# Substitutions in a nanobody modelled against a Niveispirillum plasmid stabilization protein

The starting design was a 120-residue nanobody (VHH) modelled against a plasmid stabilization protein from Niveispirillum.

Target sequence: MASYEFSALAEEDALDIWCHIAADRPLAADRMLSRIHQAATRCAAFPGLGRRRLELSDDARVLPVDSYLLIYHAVPTGIIIDRILHAARDIDTEFSE

Starting nanobody: QVQLQESGGGLVQAGGSLRLSCAASGRTDSPFLMAWFRQTPGKEREFVAAIQWRTGRTLYADSVKGRLTISRGNAKNTVSLQMNVLKPDDTAVYYCAATYVEGAGTRLYWGQGTQVTVSS

Predicted structure:
């Protein structure tokens, strides 16, 4: 079965998102994390689901999840989640550095 | 089904220390993260600290930074909260929480809480 893995940076992104929301609303934080994992599962099953974003890299794809962007690429076993960023963020800055 | 058991609470004088522990049981896999929250009567639960299981990365609420330390314990799926330089404002019920990957998403589990009381 196709699977997903978080990169080290994506795991840090997920923790940051969870903690930011959990400061006020712990249940909402968990619901957001669950939605991110559900989206990752769908992208693992259908790697073409996200839009290609060649300005990020040759194989990068992006899927919106609420106010966040799930940035991933396909591998033979499924996908790797590269980052999980807020939609209003400068994506070019995160990848250029 | 996951069960979380907190321990280590009690009465301590201001400036003292306590070490809380929480063990997760009922699953063979590890959680995605574990966390501590606290609650005083009449208020909502307040985030204290979290640790991401695979990376070991920790995050803290500003109110506890430098005084409280979350770490993985020696036993399987166990976290600790080392609490130093305790203040009366730290008096609360402390809850352990764990998020596990389940099915396509995640699920949050809570412990029953352990009381920490800091006297002047």
């Amino acid at each position: 079965m196709a699977s997903y893995e978080f990169s080290a940076l994506a795991e840090e992104d997920a923790l940051d998102i969870w903690c930011h929301i959990a400061a006020d609303r712990p249940l909402a934080a968990d619901r957001m994390l669950s939605r991110i994992h559900q989206a990752a599962t769908r992208c693992a099953a259908f790697p073409g689901l996200g839009r290609r974003r060649l300005e990020l890299s040759d194989d990068a794809r992006v899927l919106p999840v609420d106010s966040y962007l799930l940035i991933y690429h396909a591998v033979p076993t499924g996908i790797i989640i590269d980052r999980i960023l807020h939609a209003a963020r400068d994506i070019d800055t995160e990848f250029s550095e | 089904q996951v069960q979380l058991q907190e321990s280590g609470g009690g009465l301590v004088q201001a400036g003292g220390s306590l070490r809380l522990s929480c063990a997760a049981s009922g699953r063979t896999d590890s959680p995605f993260l574990m966390a501590w929250f606290r609650q005083t009567p009449g208020k909502e639960r307040e985030f204290v600290a979290a640790i991401q299981w695979r990376t070991g990365r920790t995050l803290y609420a500003d109110s506890v930074k430098g005084r409280l330390t979350i770490s993985r314990g020696n036993a399987k799926n166990t976290v600790s909260l080392q609490m130093n330089v305790l203040k009366p404002d730290d008096t609360a019920v402390y809850y352990c929480a764990a998020t596990y990957v389940e099915g396509a998403g995640t699920r949050l589990y809570w412990g029953q809480g352990t009381q920490v009381t800091v006297s002047s």

The nanobody lay across a largely helical face of the target. CDR2 met target E11, E12, L15 and D16, while CDR3 ran along target D30 to T41. Between them, binder L33 and A35 of CDR1 and framework residues F37 and F47 gathered around target W18.

All structures and outcomes were computed, with each effect obtained by comparing predicted interfaces rather than by measurement. Each trial modified the parent, the best design up to that point. Numbering is sequential along each chain, and all substitutions are in the binder.

## Trial 1: R54K/L59I/T106P

In CDR2, R54 formed a salt bridge with target E11, and L59 lay against target L15 and C19. T106 in CDR3 touched target L33 and H37 and hydrogen-bonded to target S34. The variant was predicted to weaken binding. K54 and I59 kept similar contacts, but P106 lost the bonds to S34. Proline lacks both a hydroxyl and a backbone NH, making it a plausible, though unisolated, cause.

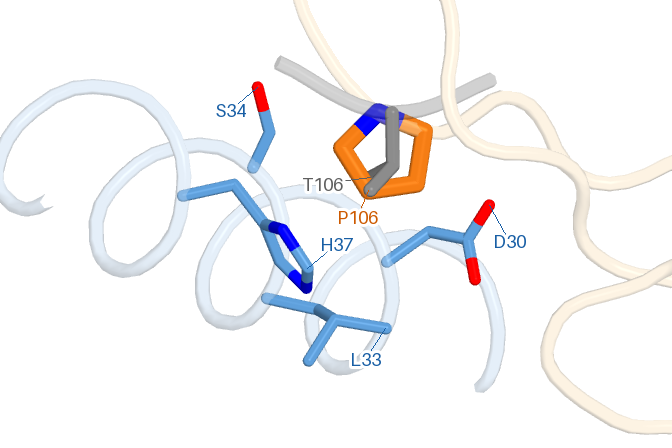
T106P beside target D30, L33, S34 and H37, with the old side chain gray, the new one orange and target residues blue. Each close-up shows one of several predicted models, with close polar atoms joined by dashes; the discussion ignores those that don't recur across predictions.

## Trial 2: R54S/A104S

R54 paired with target E11, while A104 in CDR3 rested against target Q38 and T41 and bonded to both through its backbone. A weaker binder was expected. S54 replaced the salt bridge with a hydrogen bond, and S104 lost the packing with Q38 and the bond to T41. Either change could have contributed.

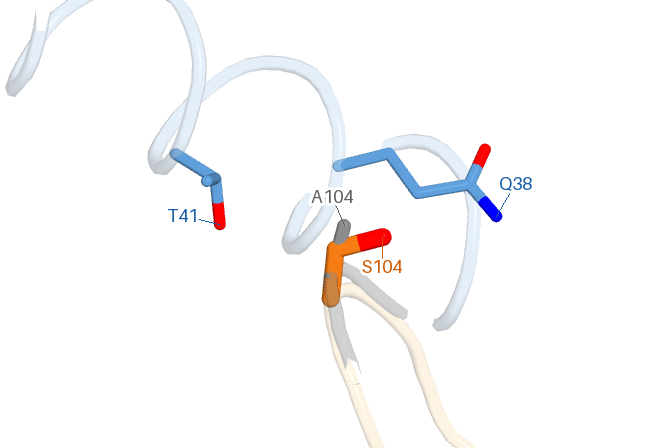
A104S beside target Q38 and T41.

## Trial 3: R54S/T55S/T99S

R54 held its salt bridge to target E11, which neighbouring T55 only grazed. T99 in CDR3 hydrogen-bonded to target D30 and touched target L33. Together, the substitutions were predicted to strengthen binding, and the variant became the parent.

S54 bonded to E11, S55 made no lasting contact, and S99 kept the D30 bond. Binder T106 gained hydrogen bonds to D30, perhaps because removing the methyl group at 99 let the loop settle. R54S had now appeared in both a weaker and a stronger predicted binder, so its own effect remained unclear.

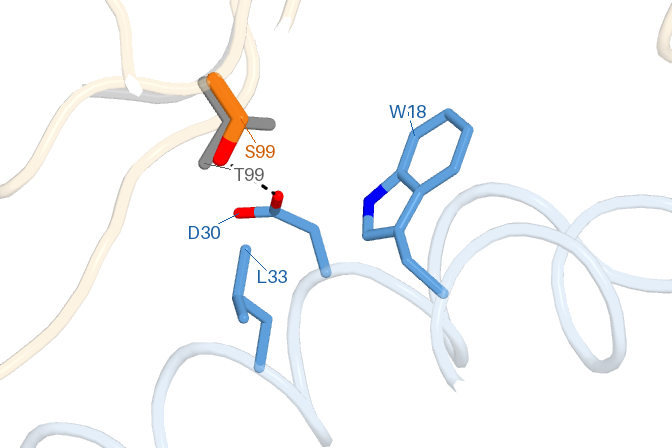
T99S beside target W18, D30 and L33.

## Trial 4: L33Y/S54R/V101F

Binder L33 lay against target W18, S54 bonded to target E11, and V101 in CDR3 brushed target Y4 and H37. This combination was predicted to weaken binding greatly. No reliable bound arrangement emerged, so contacts could not explain the result. The starting design had accommodated R54, which cast more suspicion on the new aromatic rings.

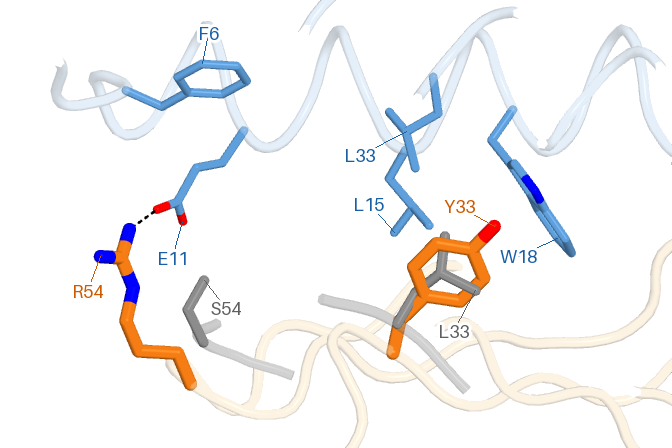
L33Y and S54R with target F6, E11, L15, W18 and L33.

## Trial 5: L59R/T106A

L59 covered target L15 and C19. T106 touched target L33, S34 and H37, with hydrogen bonds to target D30 and S34. The variant was expected to be a stronger binder and replaced the parent.

R59 retained the nonpolar contacts and added salt bridges to target E12 and D16. Arginine probably suited this site because its aliphatic stem could cover L15 while its charged tip reached the acids. A106 kept the backbone bond to S34, and binder R107 gained one to D30. The trial did not separate the two substitutions' contributions.

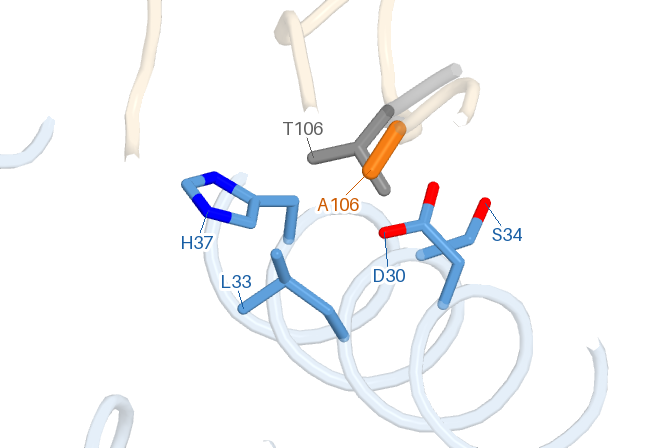
T106A beside target D30, L33, S34 and H37.

## Trial 6: S99R

The hydroxyl of S99 bonded to target D30. Arginine here was predicted to weaken binding sharply. R99 formed a salt bridge with D30 and a hydrogen bond to target S34, but binder R107 lost its backbone bond to D30, and A104 and A106 lost some packing. The long side chain apparently disturbed CDR3 more than the charge pairing could repay.

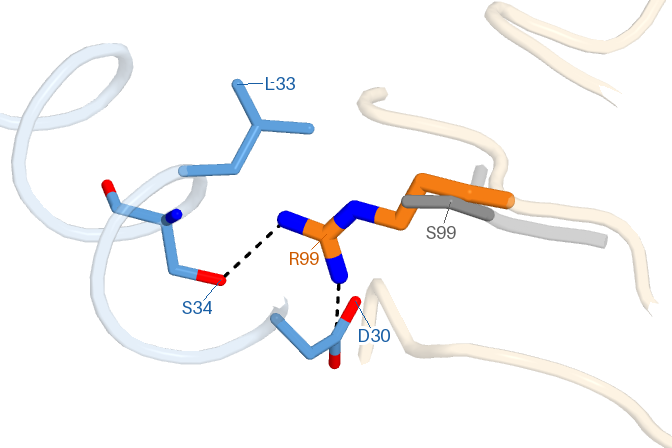
S99R beside target D30, L33 and S34.

## Trial 7: A50S/L108F

A50 in CDR2 sat at the fringe of target L15, W18 and C19. L108 in CDR3 lay against target P26 and D30, with a backbone bond to D30. The pair gave a much weaker predicted binder that could not be placed reliably on the target. A hydroxyl near a nonpolar patch or a bulky ring near P26 might have been responsible.

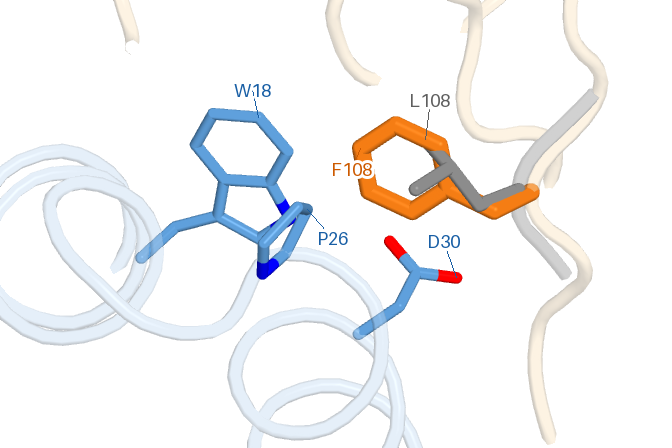
L108F near target W18, P26 and D30, with the variant laid onto the parent's pose.

## Trial 8: L33A

Binder L33 in CDR1 contacted the indole ring of target W18. Shortening it was predicted to weaken binding. A33 made no persistent target contact, suggesting that leucine's reach was needed to help bury the tryptophan.

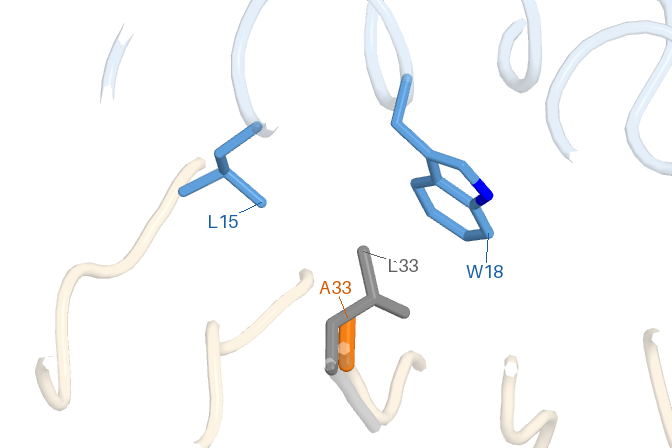
Binder L33A beside target L15 and W18.

## Trial 9: S54W/A104V/R107S

S54 bonded to target E11, A104 met target Q38 and T41, and the backbone of R107 bonded to target D30. The result was expected to be a weaker binder. V104 and S107 largely preserved their contacts, whereas W54 had no stable partner and binder F32 left target A14. Losing the E11 bond was one possible cause.

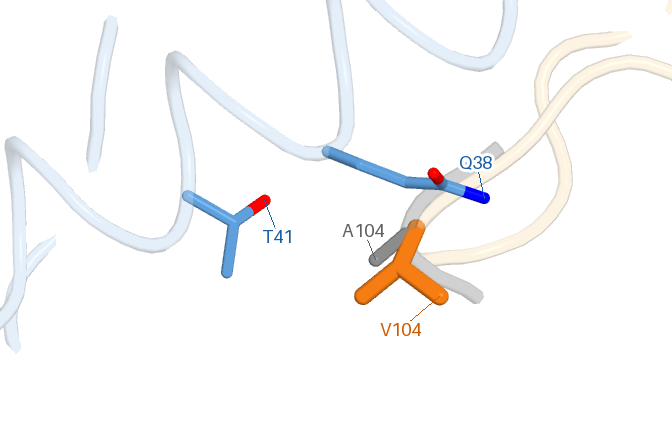
A104V beside target Q38 and T41.

## Trial 10: Q52F/S54L/A104R

Q52 in CDR2 touched target E11 and L15 and hydrogen-bonded to the E11 backbone. S54 also bonded to E11, and A104 adjoined target Q38 and T41. Predicted binding weakened substantially. Neither F52 nor L54 could supply the former bonds, although binder S55 picked up one to E11. R104 only skimmed the target, and binder R59 lost its salt bridge to target E12. The damage could have arisen in either loop.

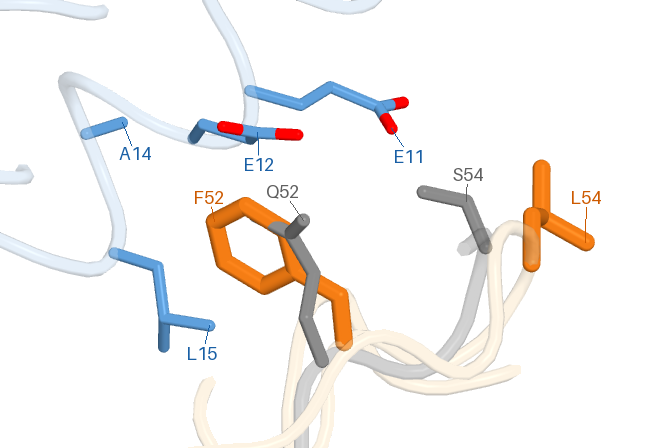
Q52F and S54L with target E11, E12, A14 and L15.

## Trial 11: Q52F

Q52, bonded to the backbone of target E11 and touching target L15, was here replaced alone. The variant was expected to be a far weaker binder. F52 contacted target F6, E11 and L15 but lost the backbone bond. Added nonpolar contact apparently could not replace the glutamine amide, and this substitution could account for much of the preceding result.

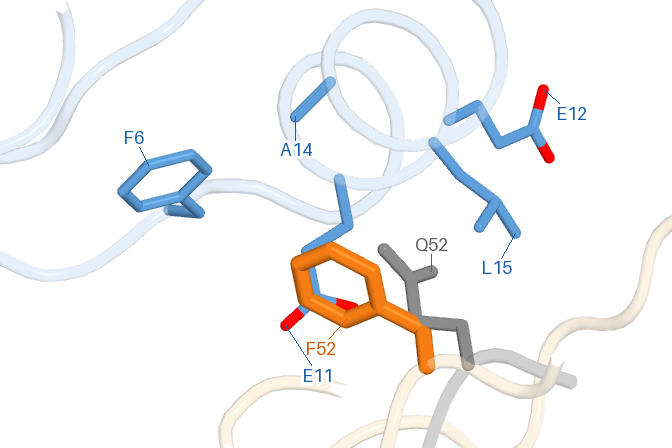
Q52F beside target F6, E11, E12, A14 and L15.

## Trial 12: A50T/V101I/L108R

A50 lightly contacted target L15, W18 and C19, V101 touched target H37, and L108 lay over target P26 and D30. These substitutions were predicted to weaken binding severely. The complex was too uncertain for its contacts to be read. All three side chains had grown, so crowding was possible, but no single cause was identified.

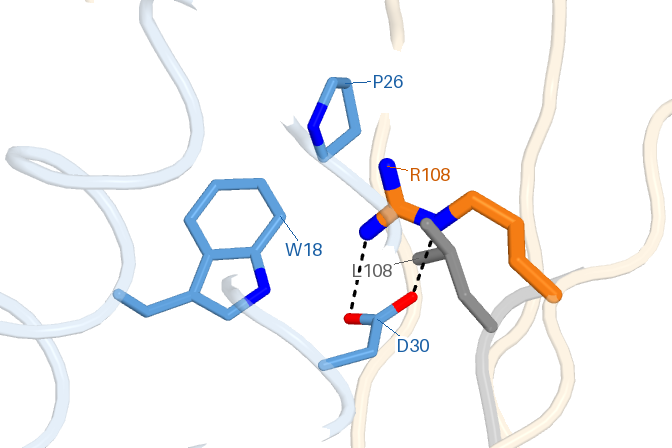
L108R near target W18, P26 and D30.

## Trial 13: F32Y/R57V/A106P

F32 in CDR1 sat against target A14 and L33, R57 in CDR2 formed a salt bridge with target E12, and A106 bonded to target S34 through its backbone. A much weaker binder was predicted. Y32 lost A14, V57 could not pair with the acid, and P106 lacked the S34 bond, as in trial 1. These losses may have compounded one another.

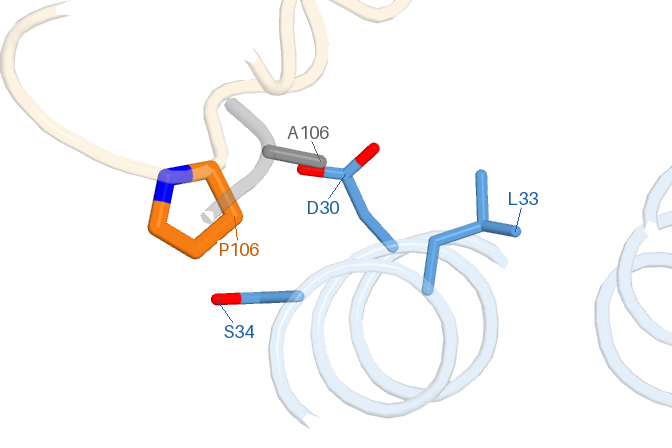
A106P beside target D30, L33 and S34.

## Trial 14: S99I

S99 offered a small polar group to target D30. Isoleucine in its place was predicted to weaken binding markedly. I99 touched target W18 and L33 but could not bond to D30. Taken with S99R, this suggested that the position needed both small size and a hydroxyl.

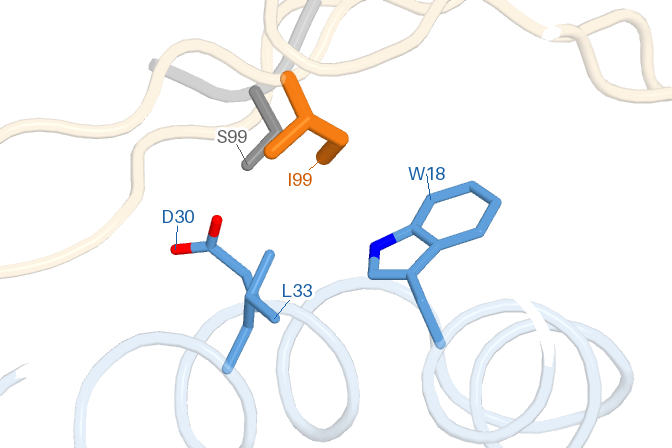
S99I beside target W18, D30 and L33.

## Trial 15: F32R/Q52F/L108I

F32 contacted target A14 and L33, Q52 bonded to target E11, and L108 met target P26 and D30. The combination was expected to be a far weaker binder. R32 found no steady partner, F52 touched only target L15, and I108 lost P26 and the backbone bond to D30. Because Q52F was strongly unfavorable alone, the cost of the other two could not be judged.

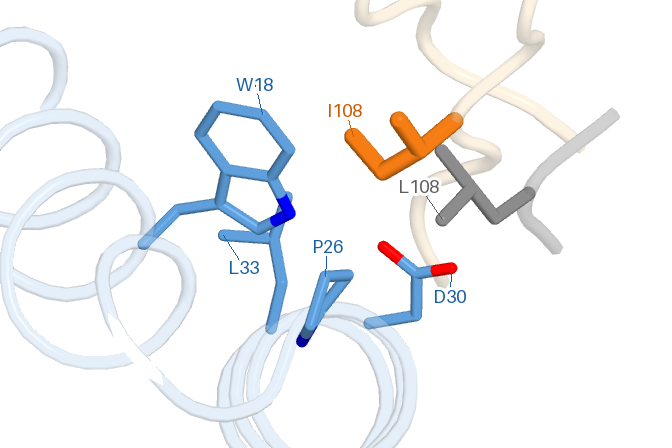
L108I beside target W18, P26, D30 and L33.

## Trial 16: L33F

Binder L33, resting on target W18, was exchanged for an aromatic residue. The prediction was for weaker binding. F33 reached target L15, W18 and L33, but binder Q52 lost contact with L15. Since alanine had also fared worse, leucine seemed the right size to reach W18 without displacing its neighbours.

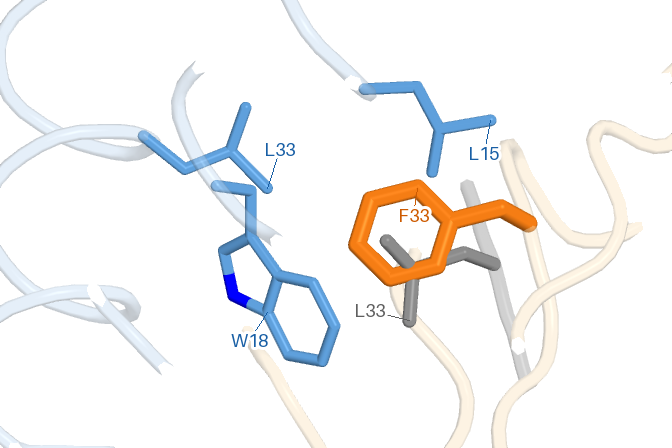
Binder L33F beside target L15, W18 and L33.

## Trial 17: A50I/G105Y

A50 made only marginal contact with target L15, W18 and C19, as did G105 in CDR3 with target S34, H37 and Q38. Enlarging both was predicted to weaken binding greatly. I50 pressed against its three neighbours and Y105 met Q38, but binder A35 and F47 lost target W18. I50 may have propped the surfaces apart, although its effect was not isolated.

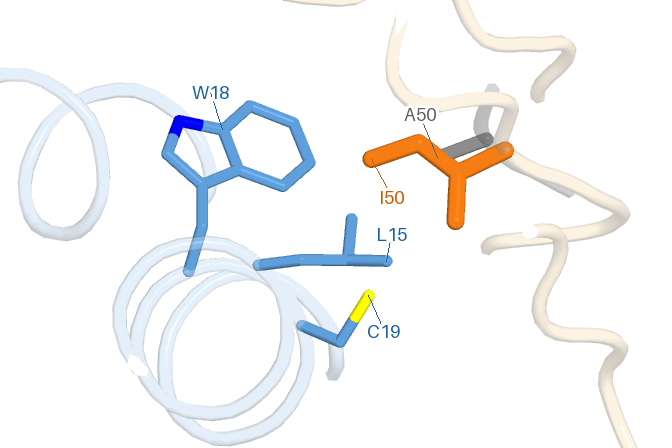
A50I beside target L15, W18 and C19.

## Trial 18: L108W

L108 fitted against target P26 and D30, with its backbone bonded to D30. Tryptophan here was expected to give a much weaker binder. No dependable binding mode was found, so the reason remained uncertain, but the indole was probably too large for the space leucine had occupied.

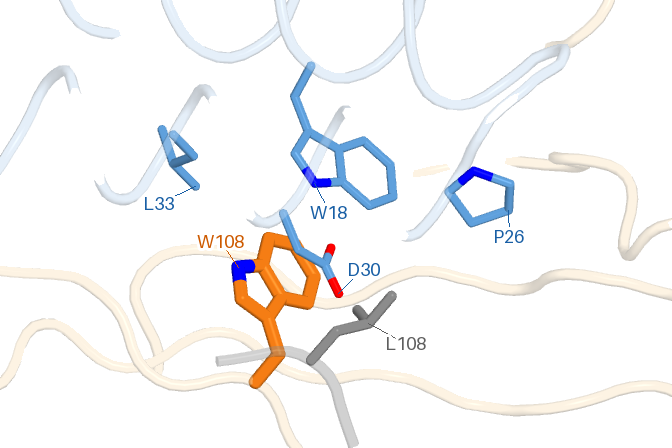
L108W near target W18, P26, D30 and L33.

## Trial 19: G105E

G105 lay just within reach of target S34, H37 and Q38. Glutamate was predicted to strengthen binding, and the substitution was kept. E105 itself scarcely touched the target. Elsewhere, binder V101 gained contact with target L33, A104 with target H37 and A106 with target D30, while A104 left target T41. The benefit was probably indirect, perhaps because replacing a flexible glycine favored a better-fitting loop shape.

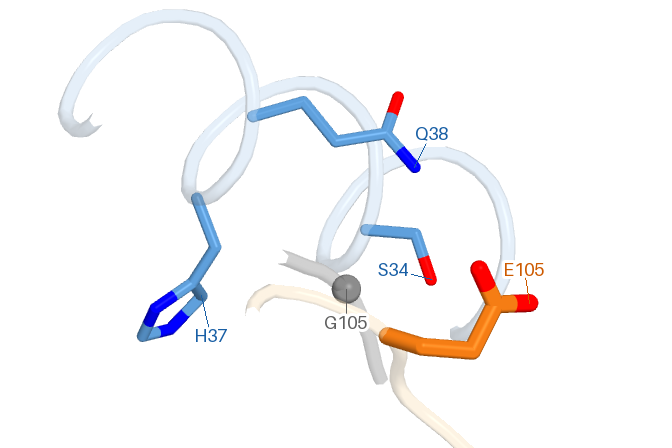
G105E beside target S34, H37 and Q38.

## The final design

The best design carried R54S/T55S/L59R/T99S/G105E/T106A. It had a confidently modelled interface and was predicted to bind much more strongly than the starting nanobody.

Final sequence: QVQLQESGGGLVQAGGSLRLSCAASGRTDSPFLMAWFRQTPGKEREFVAAIQWSSGRTRYADSVKGRLTISRGNAKNTVSLQMNVLKPDDTAVYYCAASYVEGAEARLYWGQGTQVTVSS

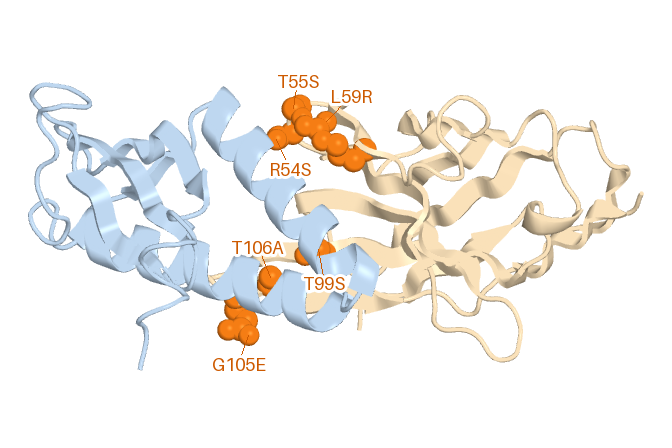
The whole final complex, with the target pale blue, the binder pale orange and side chains that differ from the start as orange spheres.

## What the predictions favor against this target

At the centre, the predictions favored nonpolar side chains of well-matched size. Binder F32, L33, A35 and F37 surrounded target W18, with leucine preferred over alanine or phenylalanine at 33. Binder L108 and W110 covered target P26. Every variant that replaced L108 or A50 fared far worse, although only L108W was tested alone.

Along the acidic stretch, the favored design used binder Q52 and S54 to hydrogen-bond to target E11, R57 to pair with target E12, and R59 to bridge target E12 and D16. In CDR3, it used a small hydroxyl at 99 for target D30, alanines at 104 and 106, and glutamate at 105. The backbone of this loop bonded to target D30, S34 and Q38.

The predictions argued against phenylalanine at binder position 52, arginine or isoleucine at 99, tryptophan at 108 and, less certainly, proline at 106. Larger side chains often added contacts yet weakened predicted binding when existing hydrogen bonds or neighbouring packing were lost.